# Tuning a minibinder against a STAS protein

The target is the sulfate transporter/antisigma-factor antagonist STAS from Hirschia.

Target sequence: MVEELATPQLEKIIQLESRLTGRAVDSLHLFLLEKSGTDDPILIDASEVTLIDTTAIQVLLSAEKECISREKQFQNNNMSSDFIGAMTTLGLANVVDRWRDGNV

Starting binder: SPKTKEELIREYAEEAKKELPAIIKRAKKKDPNISEAELRAYIKKRALAIVNILETADKVKFSPEEKERMFELMIA

This is the structural model for those sequences.
């Protein structure tokens, strides 16, 4: 049995745009759909997000759900304060806590 | 055979170095008048964020000194 630790997962990190609205959400959605056809984990970097709408949140929640169903890793543990604030305002503090713990 | 910590540090730095043009482009898009010192600080902030995400994903841990060495290799 050979474990392949040779390739860092850097190219698999998805850095979210600072403004996740409109076309930025469409682009994120298409990218995540593309990833859903692969074995790649979904590693989200939301550290620079300043604005996010409910559609973007739904896209991320759907990606997490698909990862769980396929036993793939989903990680969104690097969230900006604005991202956390938006999620909390929408009543999703439990999701923030789950994502802050670094696993699904 | 398992990789040494030094081999992992160099691999992380090498892969992160491939992202430097995109990191610089993003920094200049956010602040077209960014100084060299501010750009270096932004690159370092991005490098540390990447390492922290990968530590969790790959179940590895790096000391602050090892993270500093990754950054130095990345920008060398």
């Amino acid at each position: 049995m050979v474990e392949e630790l040779a390739t860092p997962q850097l190219e698999k990190i998805i850095q979210l745009e600072s403004r996740l609205t409109g076309r930025a959400v469409d682009s994120l959605h298409l990218f995540l759909l593309e990833k859903s056809g692969t074995d790649d984990p979904i590693l989200i970097d939301a550290s620079e997000v300043t604005l996010i709408d409910t559609t973007a949140i739904q896209v991320l929640l759907s990606a997490e759900k698909e990862c769980i169903s396929r036993e793939k890793q989903f990680q969104n543990n690097n969230m900006s304060s604005d991202f956390i604030g938006a999620m909390t305002t929408l009543g999703l503090a439990n999701v923030v806590d789950r994502w802050r713990d670094g696993n699904v | 055979s398992p990789k040494t910590k030094e081999e992992l540090i160099r691999e992380y730095a090498e892969e992160a170095k491939k992202e430097l043009p995109a990191i610089i482009k993003r920094a200049k898009k956010k602040d077209p008048n960014i100084s060299e010192a501010e750009l270096r600080a932004y690159i370092k902030k991005r490098a540390l964020a990447i390492v922290n995400i990968l530590e969790t994903a790959d179940k590895v841990k790096f000391s602050p000194e090892e993270k500093e060495r990754m950054f130095e290799l990345m920008i060398a």

Nothing here is measured in a laboratory: every structure and every change in binding is a model's prediction.

## Step 1

Does isoleucine in place of Arg26, in the binder's first helix, improve binding? No, predicted binding worsens. Neither version settles reliably on the target, so contacts cannot explain why. The starting sequence remains the working design.

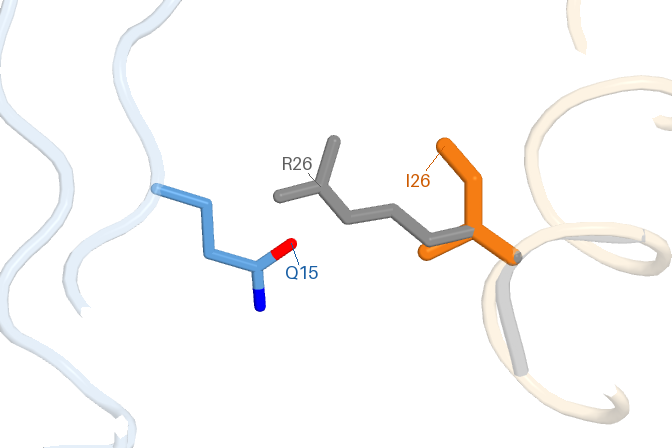
Isoleucine (orange) in place of binder Arg26 (gray) near target Gln15 (blue), with the old binder overlaid on the new pose. Only one of the repeated predictions is pictured each time, with dashes for its possible hydrogen bonds; the text goes by what most predictions agree on, which may be fewer bonds.

## Step 2

Is binding enhanced by serine in place of Tyr12, in the same binder helix? No, it is predicted to diminish. An aromatic ring is lost, but with neither version reliably placed, the cause stays open.

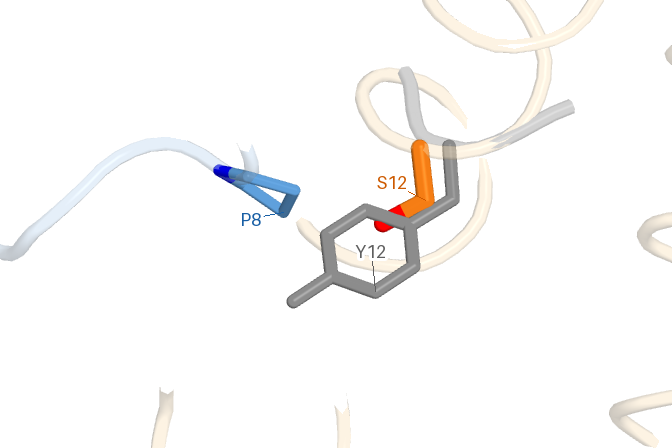
Serine in place of binder Tyr12, with target Pro8.

## Step 3

What change follows from leucine in place of Lys3, in the binder's opening loop? None to speak of, the model predicts. The leucine only grazes target Leu5 and is not kept.

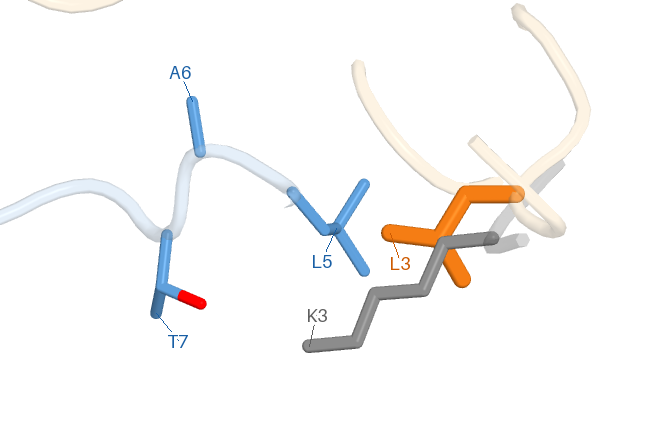
Leucine in place of binder Lys3, with target Leu5, Ala6 and Thr7.

## Step 4

Up, down or flat: where does alanine in place of Ile50, in the binder's second helix, send binding? Up, by prediction. The previously unsettled binder takes a definite position, with its Ala50 against target Leu10. A smaller side chain may let the helix approach more closely. Alanine enters the working design.

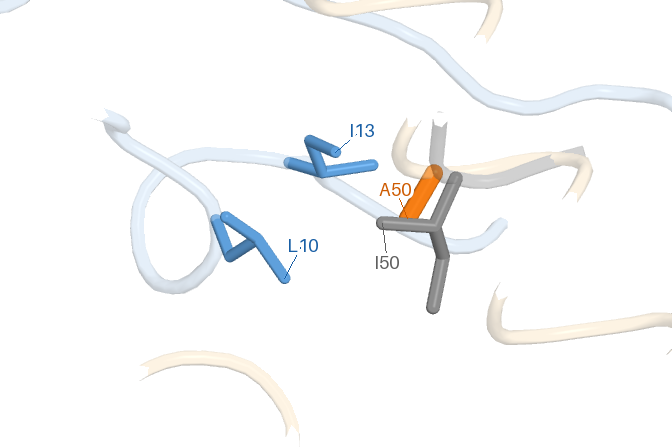
Alanine in place of binder Ile50, with target Leu10 and Ile13.

## Step 5

What is the verdict on a binder with glutamate in place of Arg26, leucine in place of Ala49 and aspartate in place of Ala57? Very unfavorable: predicted binding is far weaker, with no reliable placement.

In the working design, Arg26 touches target Gln15, hydrogen-bonds to the target's Leu16 backbone and forms a salt bridge with its Glu48, which glutamate would probably repel. Binder Ala57 lies against target Leu43, an awkward neighbor for a charge, while binder Ala49 makes little contact. No single mutation can be blamed.

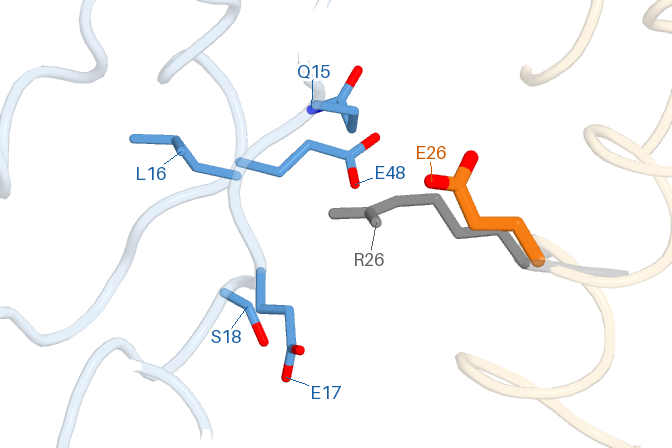
Glutamate in place of binder Arg26, overlaid on the earlier pose, with target Gln15, Leu16 and Glu48.

## Step 6

What should we expect from a binder with asparagine in place of Glu11, phenylalanine in place of Ala16 and tyrosine in place of Arg46? Binding is expected to diminish greatly, and placement becomes uncertain. The original residues respectively touch target Pro8, graze target Leu10 and hydrogen-bond to target Gln15. Added bulk or a lost hydrogen bond could contribute.

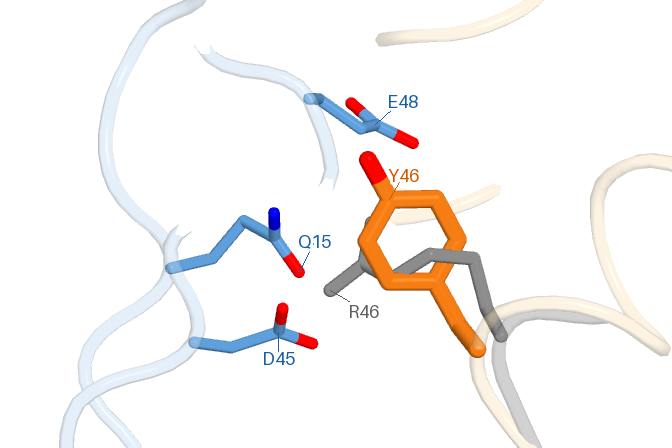
Tyrosine in place of binder Arg46, overlaid on the earlier pose, with target Gln15, Asp45 and Glu48.

## Step 7

Does glycine in place of Glu15, in the binder's first helix, improve binding? Yes, predicted binding rises. The glutamate touches target Pro8 and Leu10 but sits near the similarly charged target Glu11. Glycine merely brushes target Gln9 and Leu10, so relief from repulsion plausibly outweighs the lost packing. It is kept.

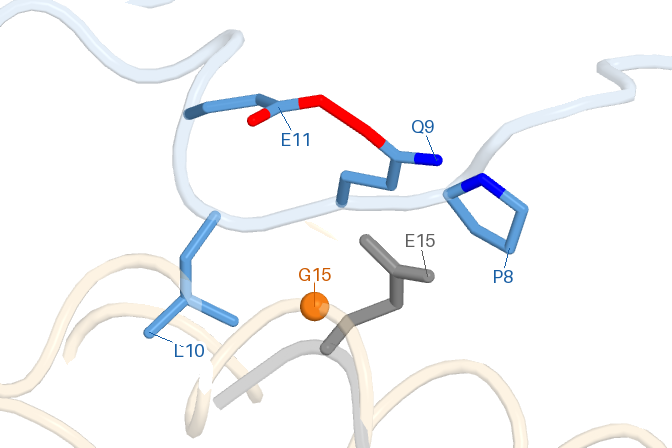
Glycine in place of binder Glu15, with target Pro8 through Glu11.

## Step 8

Is binding enhanced when the binder has leucine in place of Ala16, tyrosine in place of Ala49 and asparagine in place of Asp58? Yes, it is predicted to be, and all three stay.

Binder Tyr49 rests against target Ser47 and Asn78, where alanine hardly reached the surface. Binder Leu16 maintains contact with target Leu10, while binder Asn58 touches only lightly. Elsewhere, binder Arg46 gains a salt bridge to target Glu48, and binder Leu54 meets target Leu10. Better surface filling may explain the joint gain.

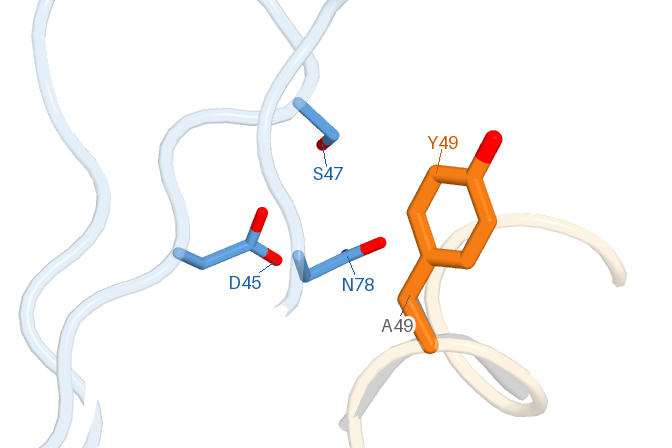
Tyrosine in place of binder Ala49, with target Asp45, Ser47 and Asn78.

## Step 9

What change follows from glutamine in place of Glu19, in the binder's first helix? Essentially none is predicted. Glutamine removes a negative charge near target Glu11 but loses packing against target Leu10. The effects may cancel, and the working design stands.

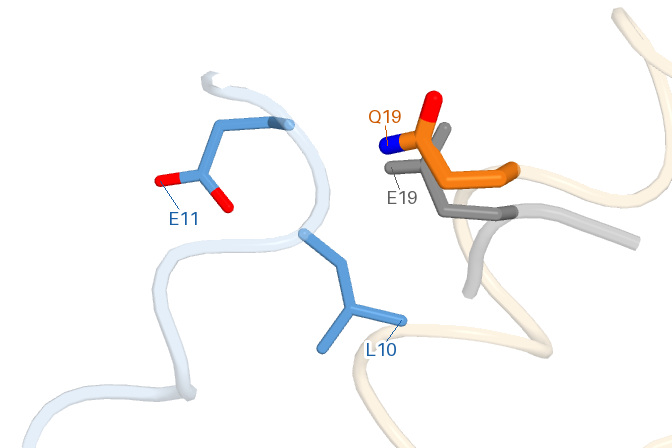
Glutamine in place of binder Glu19, with target Leu10 and Glu11.

## Step 10

Does binding go up, down or nowhere with glutamine in place of both Lys5 and Glu19, plus arginine in place of Lys29, all in the binder's first helix? Up, the model says, and all three are carried forward.

Binder Gln19 now preserves packing against target Leu10 and Glu11, while binder position 5 still lacks a steady partner. Target Glu17 gains a light touch from binder Arg29 and a salt bridge from binder Arg26. Since Gln19 alone changed little, the gain seems to need at least one companion mutation.

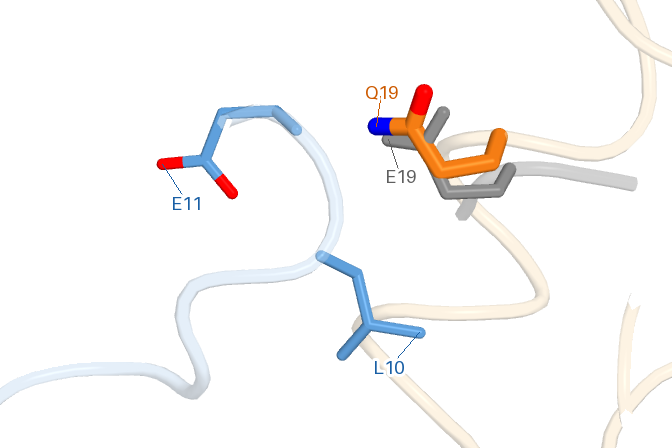
Glutamine in place of binder Glu19, beside target Leu10 and Glu11.

## Step 11

What is the verdict on aspartate in place of Glu11 and asparagine in place of Lys30, in that same binder helix? Favorable: predicted binding is stronger, and both are kept. Binder Asp11 still touches target Pro8, while binder Asn30 gives up a hydrogen bond to target Ser18 and a salt bridge to target Glu48. These contacts do not explain the gain.

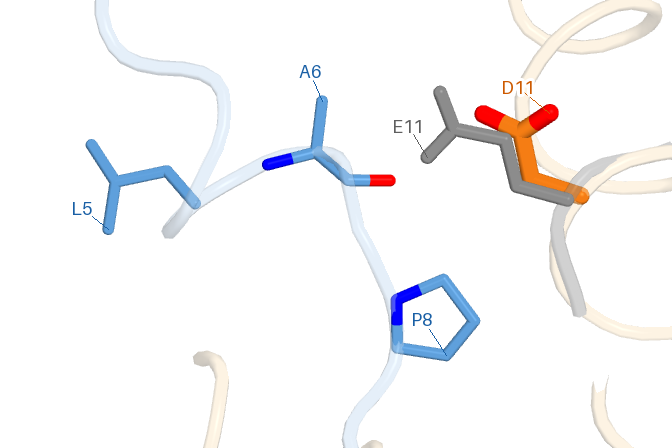
Aspartate in place of binder Glu11, with target Leu5, Ala6 and Pro8.

## Step 12

What should we expect from tyrosine in place of binder Asp11? Binding is expected to fall sharply. Tyrosine keeps the target Pro8 contact and adds hydrogen bonds to the backbone of target Leu5, Ala6 and Thr7, but binder Arg26 loses its salt bridge to target Glu17. Accommodating the ring may shift the binder at a cost elsewhere.

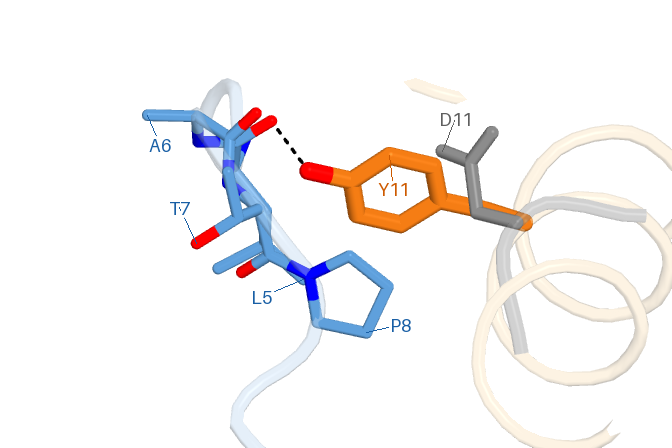
Tyrosine in place of binder Asp11, with target Leu5 through Pro8.

## Step 13

Do glycine in place of Ala50 and arginine in place of Leu54, in the binder's second helix, improve binding? No, predicted binding is far worse, with no dependable placement. Binder Leu54 normally nestles against target Gln9, Leu10 and Ile13, and binder Ala50 grazes the latter two. Arginine would bring charge into this largely oily patch, and glycine may loosen the helix.

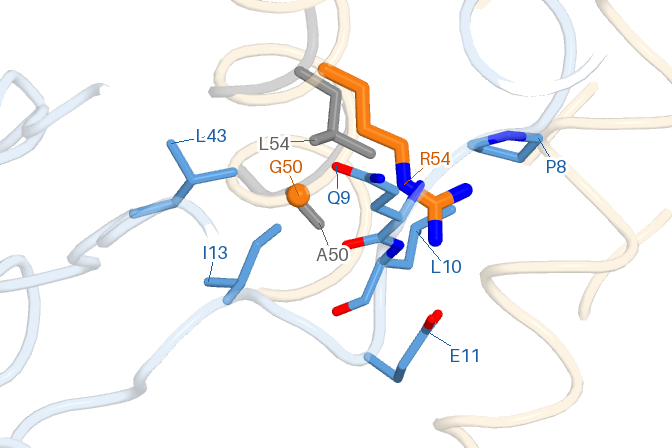
Glycine and arginine in place of binder Ala50 and Leu54, overlaid on the earlier pose, with target Gln9, Leu10 and Ile13.

## Step 14

Is binding enhanced by tyrosine in place of both Ser1, at the binder's tip, and Leu8, in its first helix? No, modelled binding is greatly diminished. Neither position holds a target contact before or after. Binder Gln19 loses its packing against target Leu10, but that hardly explains so large a drop.

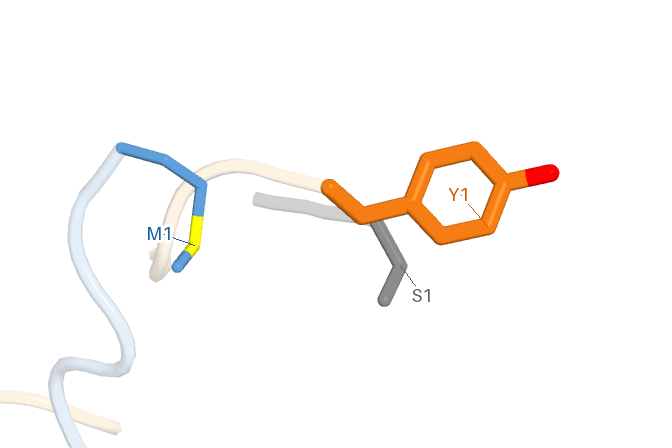
Tyrosine in place of binder Ser1, with target Met1.

## Step 15

What follows from leucine in place of binder Ala50? Decline, and the predicted fall is steep. Leucine presses against target Leu10 and Ile13, which alanine only skims. Binder Arg46 gains a salt bridge to target Asp45, but binder Arg26 loses its bridge to target Glu17. As with the original isoleucine, bulk here probably disturbs how the helix sits.

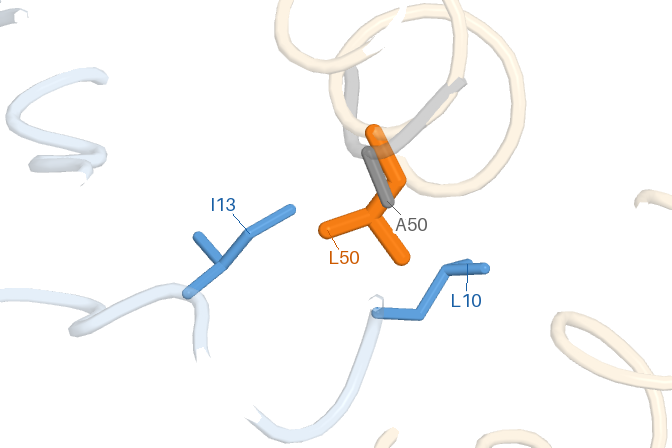
Leucine in place of binder Ala50, with target Leu10 and Ile13.

## Step 16

Up, down or flat: where does tyrosine in place of binder Gln19 send binding? Down, by prediction. Tyrosine retains contact with target Leu10 but loses target Glu11, suggesting that flexible glutamine fits this polar edge better.

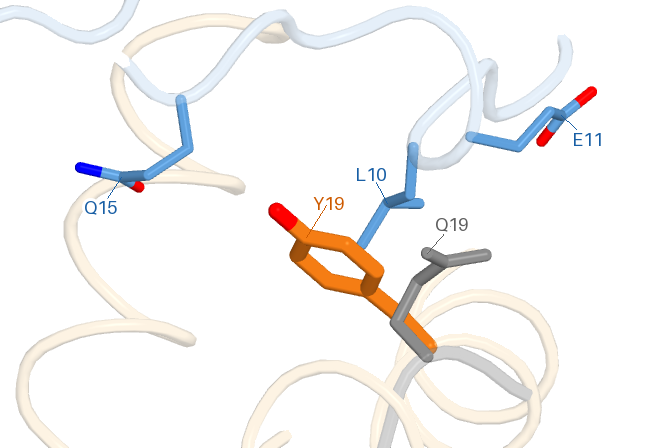
Tyrosine in place of binder Gln19, with target Leu10, Glu11 and Gln15.

## What the target wants

The best design is the working design from step 11, predicted to bind far better than the start, with a confidently modelled interface.

Final binder: SPKTQEELIRDYAEGLKKQLPAIIKRAKRNDPNISEAELRAYIKKRALYAVNILETANKVKFSPEEKERMFELMIA

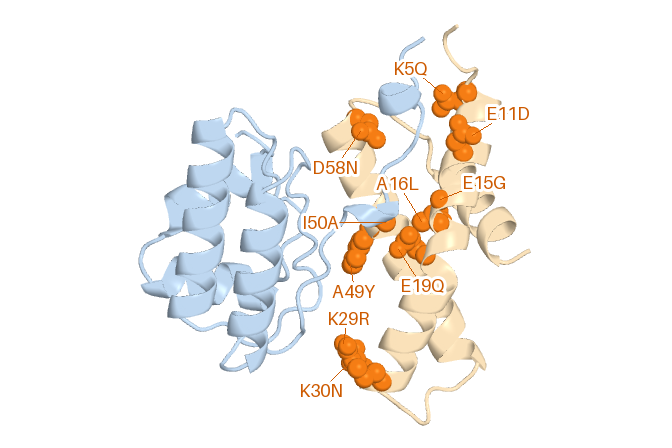
The final complex, with the target pale blue, the binder pale orange and mutated side chains as orange spheres.

The predictions favor a hydrophobic center. Binder Leu16 and Leu54 cover target Leu10, binder Ile53 meets target Ile13, and binder Ala57 meets target Leu43. Size matters by position: the binder does best with a small alanine at 50, while its neighboring Tyr49, introduced alongside other mutations, has room against target Ser47 and Asn78.

Around that center, they favor complementary polar groups. Binder Arg26 pairs with target Glu17 and Glu48, and binder Arg29 with target Glu17. Binder Tyr42, Arg46 and Thr56 hydrogen-bond to target Glu48, Gln15 and Asn77, respectively. The binder's uncharged Gly15 and Gln19 suit the neighborhood of target Glu11, and its Asp11 and Tyr12 rest against target Pro8.

In the binder, the predictions discourage replacing Arg26, enlarging Ala50, putting tyrosine at 11 or 19 and, less certainly, adding charge at 54 or 57. Extra local contacts are no assurance of better predicted binding, especially when a salt bridge elsewhere is lost.